# Editing a minibinder against a YCII-related protein

The target is a YCII-related domain-containing protein from a Chloroflexota bacterium.

Target sequence: MAKFLFLMLGLPGQPNAGDEQTQAYNRAWGEYMGSLAERGALESGTPLEPVAKAVSSGSVSDAKLGTPDIYGYMVVNAASLADATAIAREAPHIALGGSTIVRPCIELRR

Starting minibinder: GREREREREREIKELEEAIEEVKKIAKKLVKRKDPGALEKILKILRELVKLAVDLNSIQLMWRALKIIVYIKKN

Modelled complex:
């Protein structure tokens, strides 16, 4: 098994609490994440707050999150990049116009 | 409303306590390597994830998810 970074990107409509469509979307995310965890595919992850800082040798400033915004990350265990991208395609935000960058983690050997 | 929000706060506290209890049990069961009991705990954890989502508690959702990850890694 190898590890893959998922950067969840997109313009998810900001969910309104109590909206039935928002509740269904959130349940789909819970089912997706729970299934990944139960399969041993979920290594780690967390949603991210919208605030960010950019740090360089000469400055610290507020960062724009870019376009599209990054709102979460995961590290996923999969046998190949193809398997990882199949997993990423299943996420609920994809059908709504969101996207995920899937990038292999370097396997560190010592 | 306010009554709705108080009910949600009670439900979140109850869910937090349930997750913590299940975490303790899961740690014990992983050490004993009891696959039948671990399967039952995984089912309970999936329900706790669903409840956390229904309560709009992303923190509790992730706490339950992390216990599942722990079980699968050990």
């Amino acid at each position: 098994m190898a590890k893959f970074l998922f950067l969840m990107l997109g313009l998810p409509g900001q969910p309104n609490a109590g909206d039935e469509q928002t509740q269904a979307y959130n349940r789909a995310w819970g089912e997706y994440m729970g299934s990944l965890a139960e399969r041993g595919a979920l290594e780690s992850g967390t949603p991210l707050e919208p605030v960010a800082k950019a740090v360089s040798s000469g400055s610290v400033s507020d960062a724009k999150l870019g376009t599209p915004d990054i709102y979460g990350y995961m590290v996923v265990n999969a046998a190949s990049l193809a398997d990882a991208t199949a997993i990423a395609r299943e996420a609920p935000h994809i059908a709504l116009g969101g996207s995920t960058i899937v990038r292999p983690c370097i396997e560190l050997r010592r | 409303g306010r009554e709705r929000e108080r009910e949600r706060e009670r439900e979140i506290k109850e869910l937090e306590e349930a997750i913590e209890e299940v975490k303790k049990i899961a740690k014990k069961l992983v050490k004993r390597k009891d696959p039948g009991a671990l399967e039952k705990i995984l089912k309970i954890l999936r329900e706790l994830v669903k409840l956390a989502v229904d309560l709009n508690s992303i923190q509790l959702m992730w706490r339950a998810l992390k216990i599942i990850v722990y079980i699968k890694k050990n």

Every structure and every effect on binding described here is a computer prediction, not a measurement.

1. The first candidate edits the binder with R46→M + K72→R, and predicted binding is essentially unchanged. In the binder's second helix, R46 forms salt bridges with the target's E31 and E38, which methionine gives up while still resting against G34 and E38. In the third helix, arginine repeats what K72 does, hydrogen bonding to the backbone of target E38 and lying against E38 and G40. The starting design remains the parent, the best design so far.

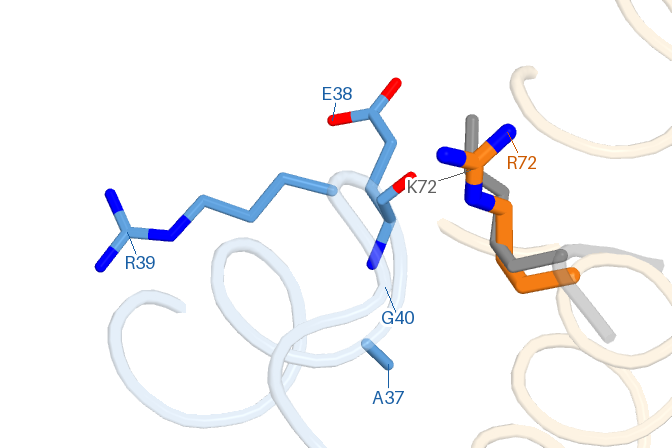
K72→R beside target A37, E38, R39 and G40, with the old side chain in gray, the new one in orange and the target's residues in blue. Dashes in these pictures mark polar contacts in a single prediction; only those that persist from model to model count as bonds in the text.

2. V69→F + K72→Y is predicted to weaken binding sharply. In the parent, V69 touches the target's loop residue L42, one helical turn from K72. With both aromatic rings in place, the model cannot settle on a reliable arrangement, so there are no new contacts to interpret. Crowding is plausible, but neither edit can be singled out.

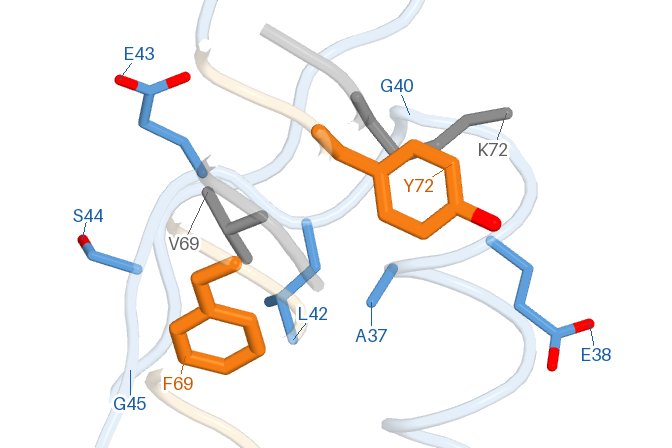
V69→F + K72→Y, with target residues including E38, G40, L42 and E43.

3. With V53→L, the modelled interaction gets weaker. The valine, late in the binder's second helix, sits against N26 and R27 on a target helix. Leucine keeps N26 but loses R27, and a new hydrogen bond from binder N56 to target N26 does not make up the difference. The longer side chain may fit poorly where the helices meet.

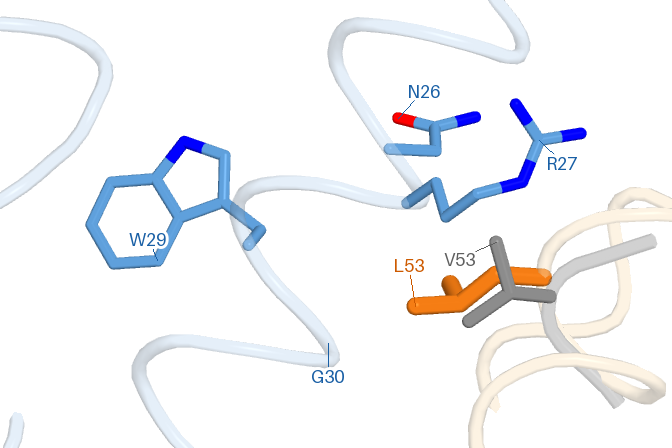
V53→L near target N26, R27, W29 and G30.

4. The predicted effect of V53→A is positive. Alanine reaches both target N26 and R27, as valine does, with only a methyl group. Elsewhere, binder N56 hydrogen bonds to target N26, binder M61 meets target W29, and binder K73 gains a hydrogen bond to the backbone of target E43. A smaller, helix-friendly residue probably lets the surrounding surfaces settle together. This candidate becomes the parent.

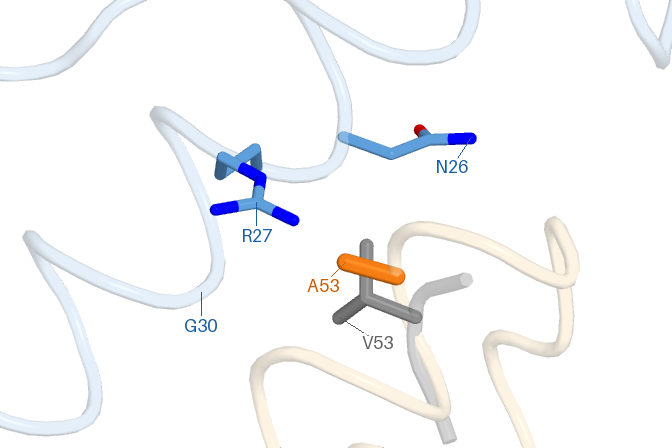
V53→A near target N26, R27 and G30.

5. E39→K + K50→L is predicted to strengthen binding. Binder E39 lies close to the target's E38, one negative charge beside another, and lysine removes that pairing without making a lasting contact of its own. At position 50, a salt bridge to target E31 gives way to a leucine lying across R27, G30 and E31. Binder R46 also picks up target S35, while A53 slips off R27. Less repulsion and broader nonpolar contact could each help, and both edits pass into the new parent.

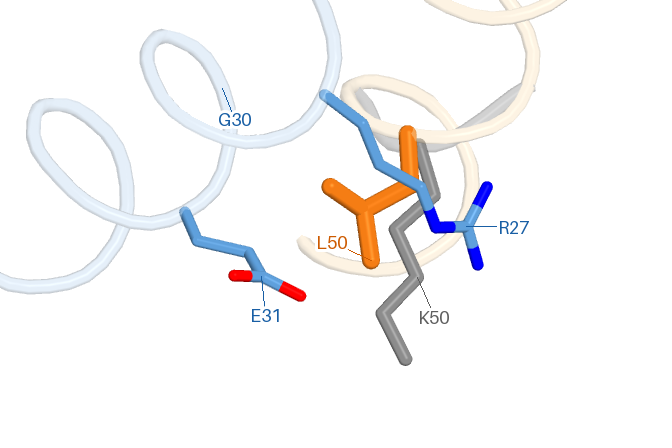
K50→L with target R27, G30 and E31.

6. For L65→Q + K72→H, the predicted effect is strongly negative. L65, in the binder's third helix, makes a hydrophobic contact with target M33. Glutamine reaches M33 and L42, but brings a polar amide to those greasy side chains. Histidine touches target A37 and E38 without lysine's backbone hydrogen bond, and binder L50 loses hold of target G30 and E31. Either edit could be responsible.

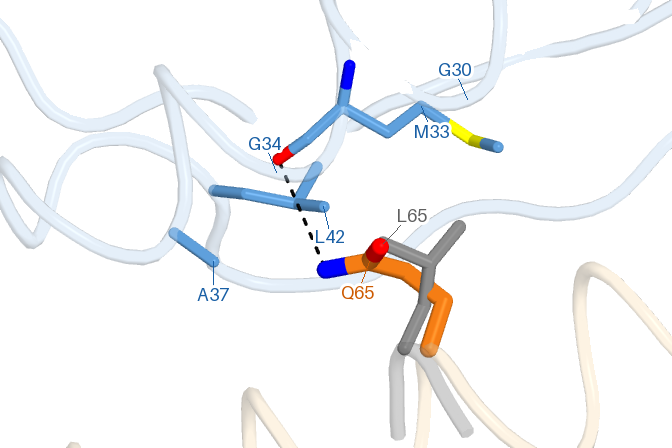
L65→Q among target G30, M33, G34, A37 and L42.

7. The modelled interaction gets much weaker with D54→R + L65→A. Binder D54 has a salt bridge with target R27 and a backbone hydrogen bond with Q23. Arginine loses both, merely brushing Q23, and puts a positive charge near R27. Alanine at 65 only grazes target M33, A37 and L42. The candidate thus gives up a charge pair and a hydrophobic contact together, and both losses may matter.

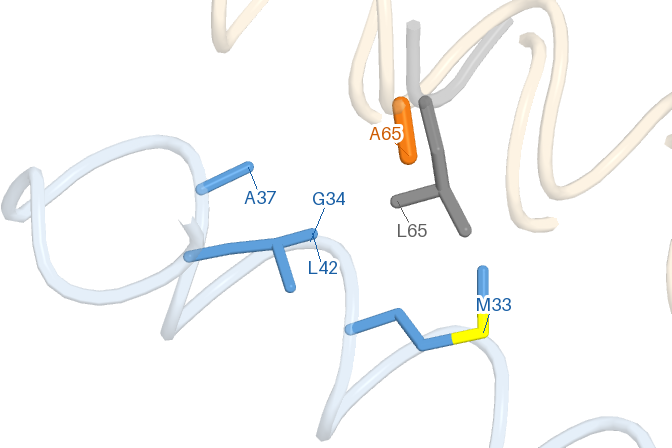
L65→A facing target M33, G34, A37 and L42.

8. D54→Q + K66→S is predicted to weaken binding. Neutral glutamine cannot form aspartate's salt bridge, and makes only faint contact with target Q23 and R27. Binder position 66 has no persistent contact with the target as either lysine or serine. That makes the loss of D54 the likelier cause, although serine could also make the binder's third helix less stable.

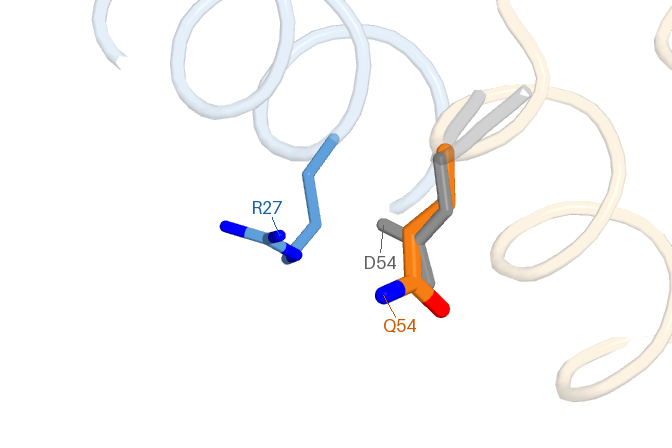
D54→Q beside target R27.

9. With L42→I + W62→M, the modelled interaction gets stronger. The binder's L42, in its second helix, hardly reaches target E38, whereas isoleucine rests against it. In the third helix, W62 spreads over target M33, L42, G45, T46 and P47, and methionine keeps just M33 and P47. Meanwhile binder R46 lies closer along target E38, A53 regains R27, and M61 meets N26. Dropping the bulky ring may let the binder seat better, though the two edits are not tested separately. Both are carried forward in the new parent.

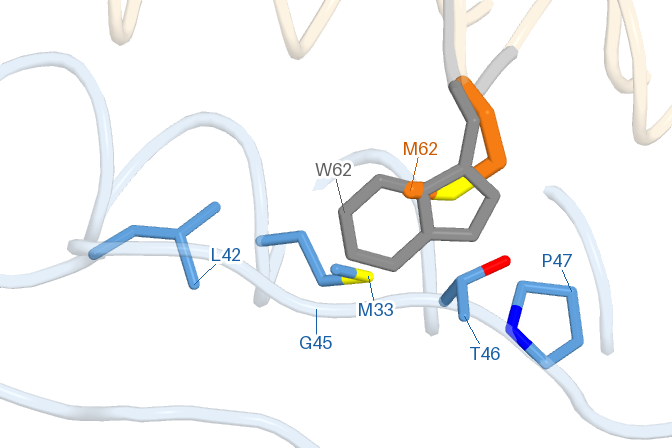
W62→M with target M33, L42, G45, T46 and P47.

10. V49→S makes no appreciable difference to predicted binding. The binder's valine covers G30 on the target helix, and the smaller, polar serine only skims it. Binder M61 shifts from target N26 to G30, perhaps filling in for the valine. The parent keeps V49.

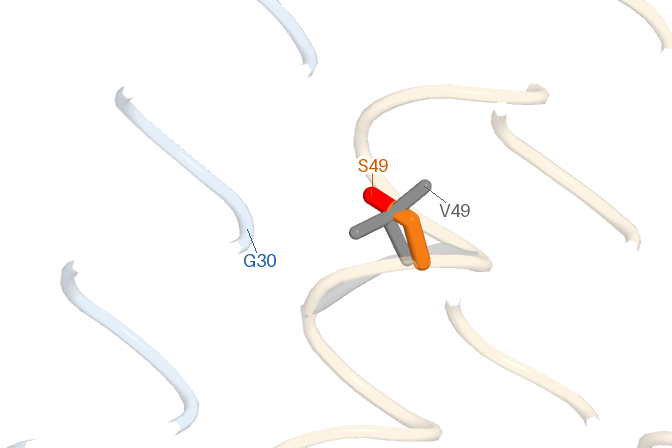
V49→S opposite target G30.

11. L65→W + K72→E has a large negative effect on predicted binding. Tryptophan touches target M33 and L42, but binder M62 loses M33, as though the ring displaces it. Glutamate at 72 still touches target E38, yet loses the backbone hydrogen bond and the G40 contact. It also brings negative charge to an acidic residue near the end of a helix, where exposed carbonyl oxygens generally suit a positive partner. Both bulk and charge are plausible causes.

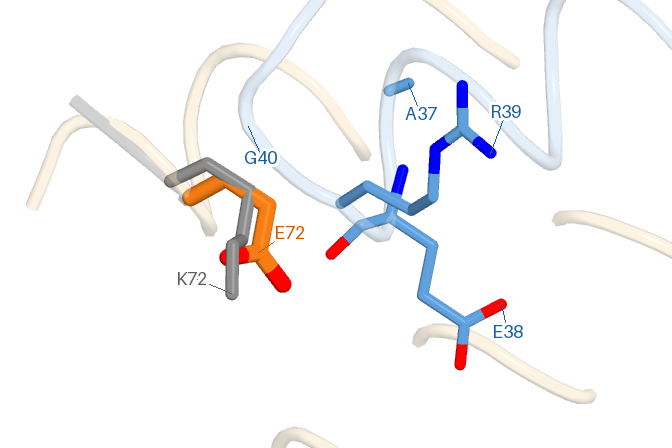
K72→E beside target A37, E38, R39 and G40.

12. The predicted effect of E14→K + N56→L is neutral. Position 14, in the binder's first helix, makes no sustained target contact before or after. In the loop between the second and third helices, N56 trades its hydrogen bond with target N26 for leucine contacts with D19, T22 and Q23. Binder R8 also forms a salt bridge with target D19. The gains and the loss may cancel, and the parent stays as it is.

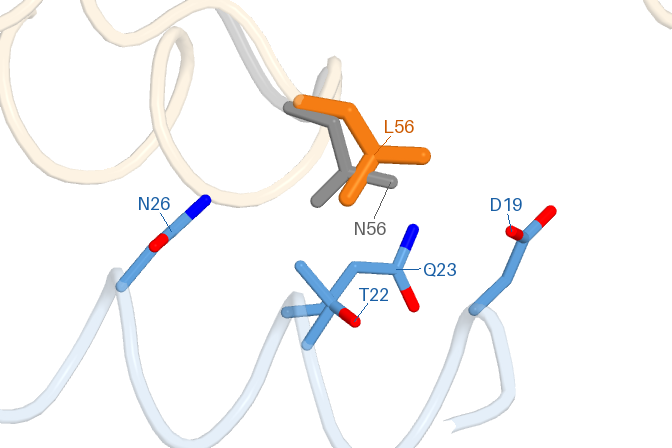
N56→L near target D19, T22, Q23 and N26.

13. M62→N leaves the modelled interaction about as strong as before. Methionine's contacts with target M33 and P47 are replaced by a light touch on the strand residues G45, T46 and P47. Since a short polar side chain does as well, extensive hydrophobic contact seems unnecessary at this position. The parent retains M62.

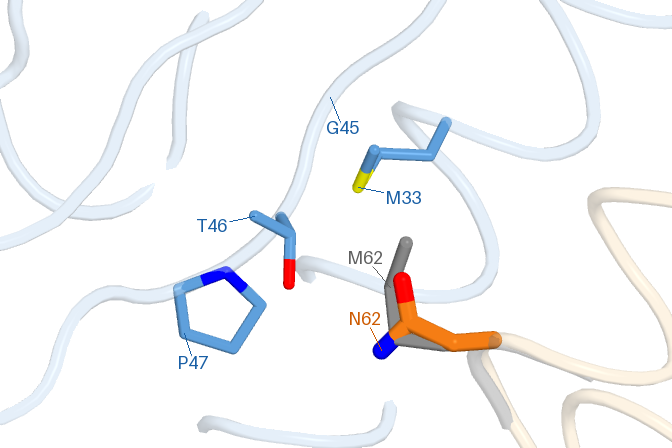
M62→N with target M33, G45, T46 and P47.

14. A53→E + K72→F is predicted to weaken binding greatly. The parent has a compact alanine against target N26 and R27, and a lysine bonded to the backbone of target E38. The candidate yields no trustworthy placement on the target, so contacts cannot explain the result. Glutamate may be too large for its site, and phenylalanine's ring cannot supply lysine's hydrogen bond.

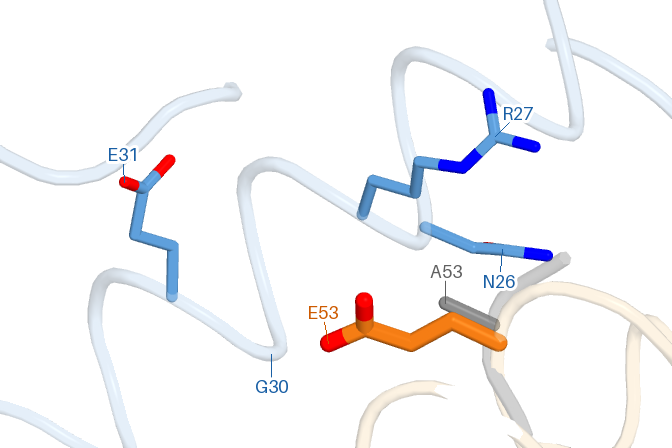
A53→E near target N26, R27, G30 and E31.

15. The predicted effect of I42→H + R46→K is negative. Histidine touches target E38, as isoleucine does. Lysine keeps the salt bridge to E38 but loses arginine's bridge to E31 and its contacts with G34 and S35. That loss is a tempting explanation, yet methionine at 46 is tolerated without any salt bridge in candidate 1, on an earlier parent. The histidine may therefore share or carry the cost.

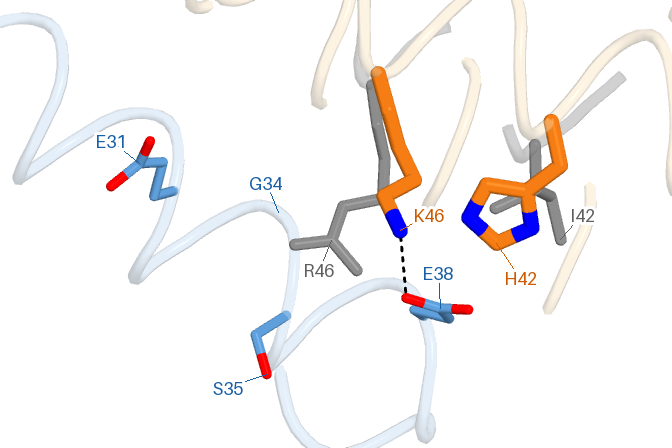
I42→H + R46→K along target E31, G34, S35 and E38.

16. K72→R, this time alone, leaves predicted binding about level. Arginine preserves the hydrogen bond to the target's E38 backbone and the contacts with E38 and G40, and also reaches R39. Either long, positively charged side chain appears to serve here, and the parent keeps its lysine.

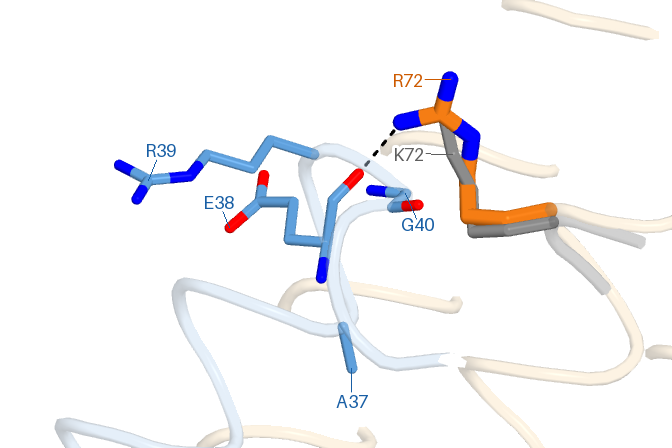
K72→R beside target A37, E38, R39 and G40.

17. With A53→L + M62→Y, the modelled interaction gets weaker. Leucine again touches target N26 but not R27. Tyrosine leaves target M33, lies along G45, T46 and P47, and hydrogen bonds to the G45 backbone. Near position 53, binder D54 and N56 lose their hydrogen bonds with target Q23 and N26, and M61 loses N26 too. Leucine is already unfavorable by itself in candidate 3, which makes it the likelier cause, while tyrosine's own effect remains unknown.

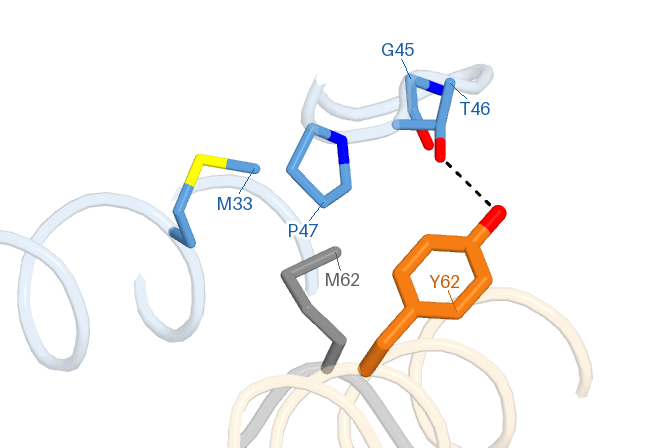
M62→Y with target M33, G45, T46 and P47.

The best design overall is candidate 9, which carries E39→K + L42→I + K50→L + V53→A + W62→M. Its modelled interface is confident, and it is predicted to bind far more strongly than the starting design.

Final sequence: GREREREREREIKELEEAIEEVKKIAKKLVKRKDPGALKKIIKILRELVLLAADLNSIQLMMRALKIIVYIKKN

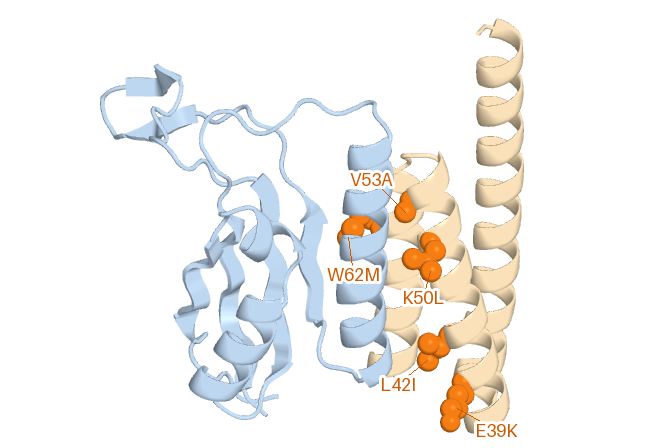
The whole final complex, with the target in pale blue, the binder in pale orange and the side chains that differ from the start as orange spheres.

For this target, the predictions favor a binder whose second and third helices fit closely along the target helix from Q23 to E38 and reach the adjoining loop and strand. The clearest preference is for a small residue at binder position 53, opposite target N26 and R27: alanine outperforms valine, and leucine does worse.

Edits made in pairs suggest the rest, with less certainty. The predictions favor an acidic residue at binder position 54 for target R27, leucine at 50 across R27, G30 and E31, and leucine at 65 against M33. Around target E38, they favor isoleucine at binder position 42, no negative charge at 39, and lysine or arginine at 72 to bond with the backbone. Arginine suits 46, although its salt bridges may be dispensable. Binder positions 49, 56 and 62 are more forgiving, with methionine and asparagine serving equally at 62.

The changes to avoid are added bulk at 53, loss of the acid at 54, a polar, tiny or very large residue at 65, and an aromatic or acidic residue at 72.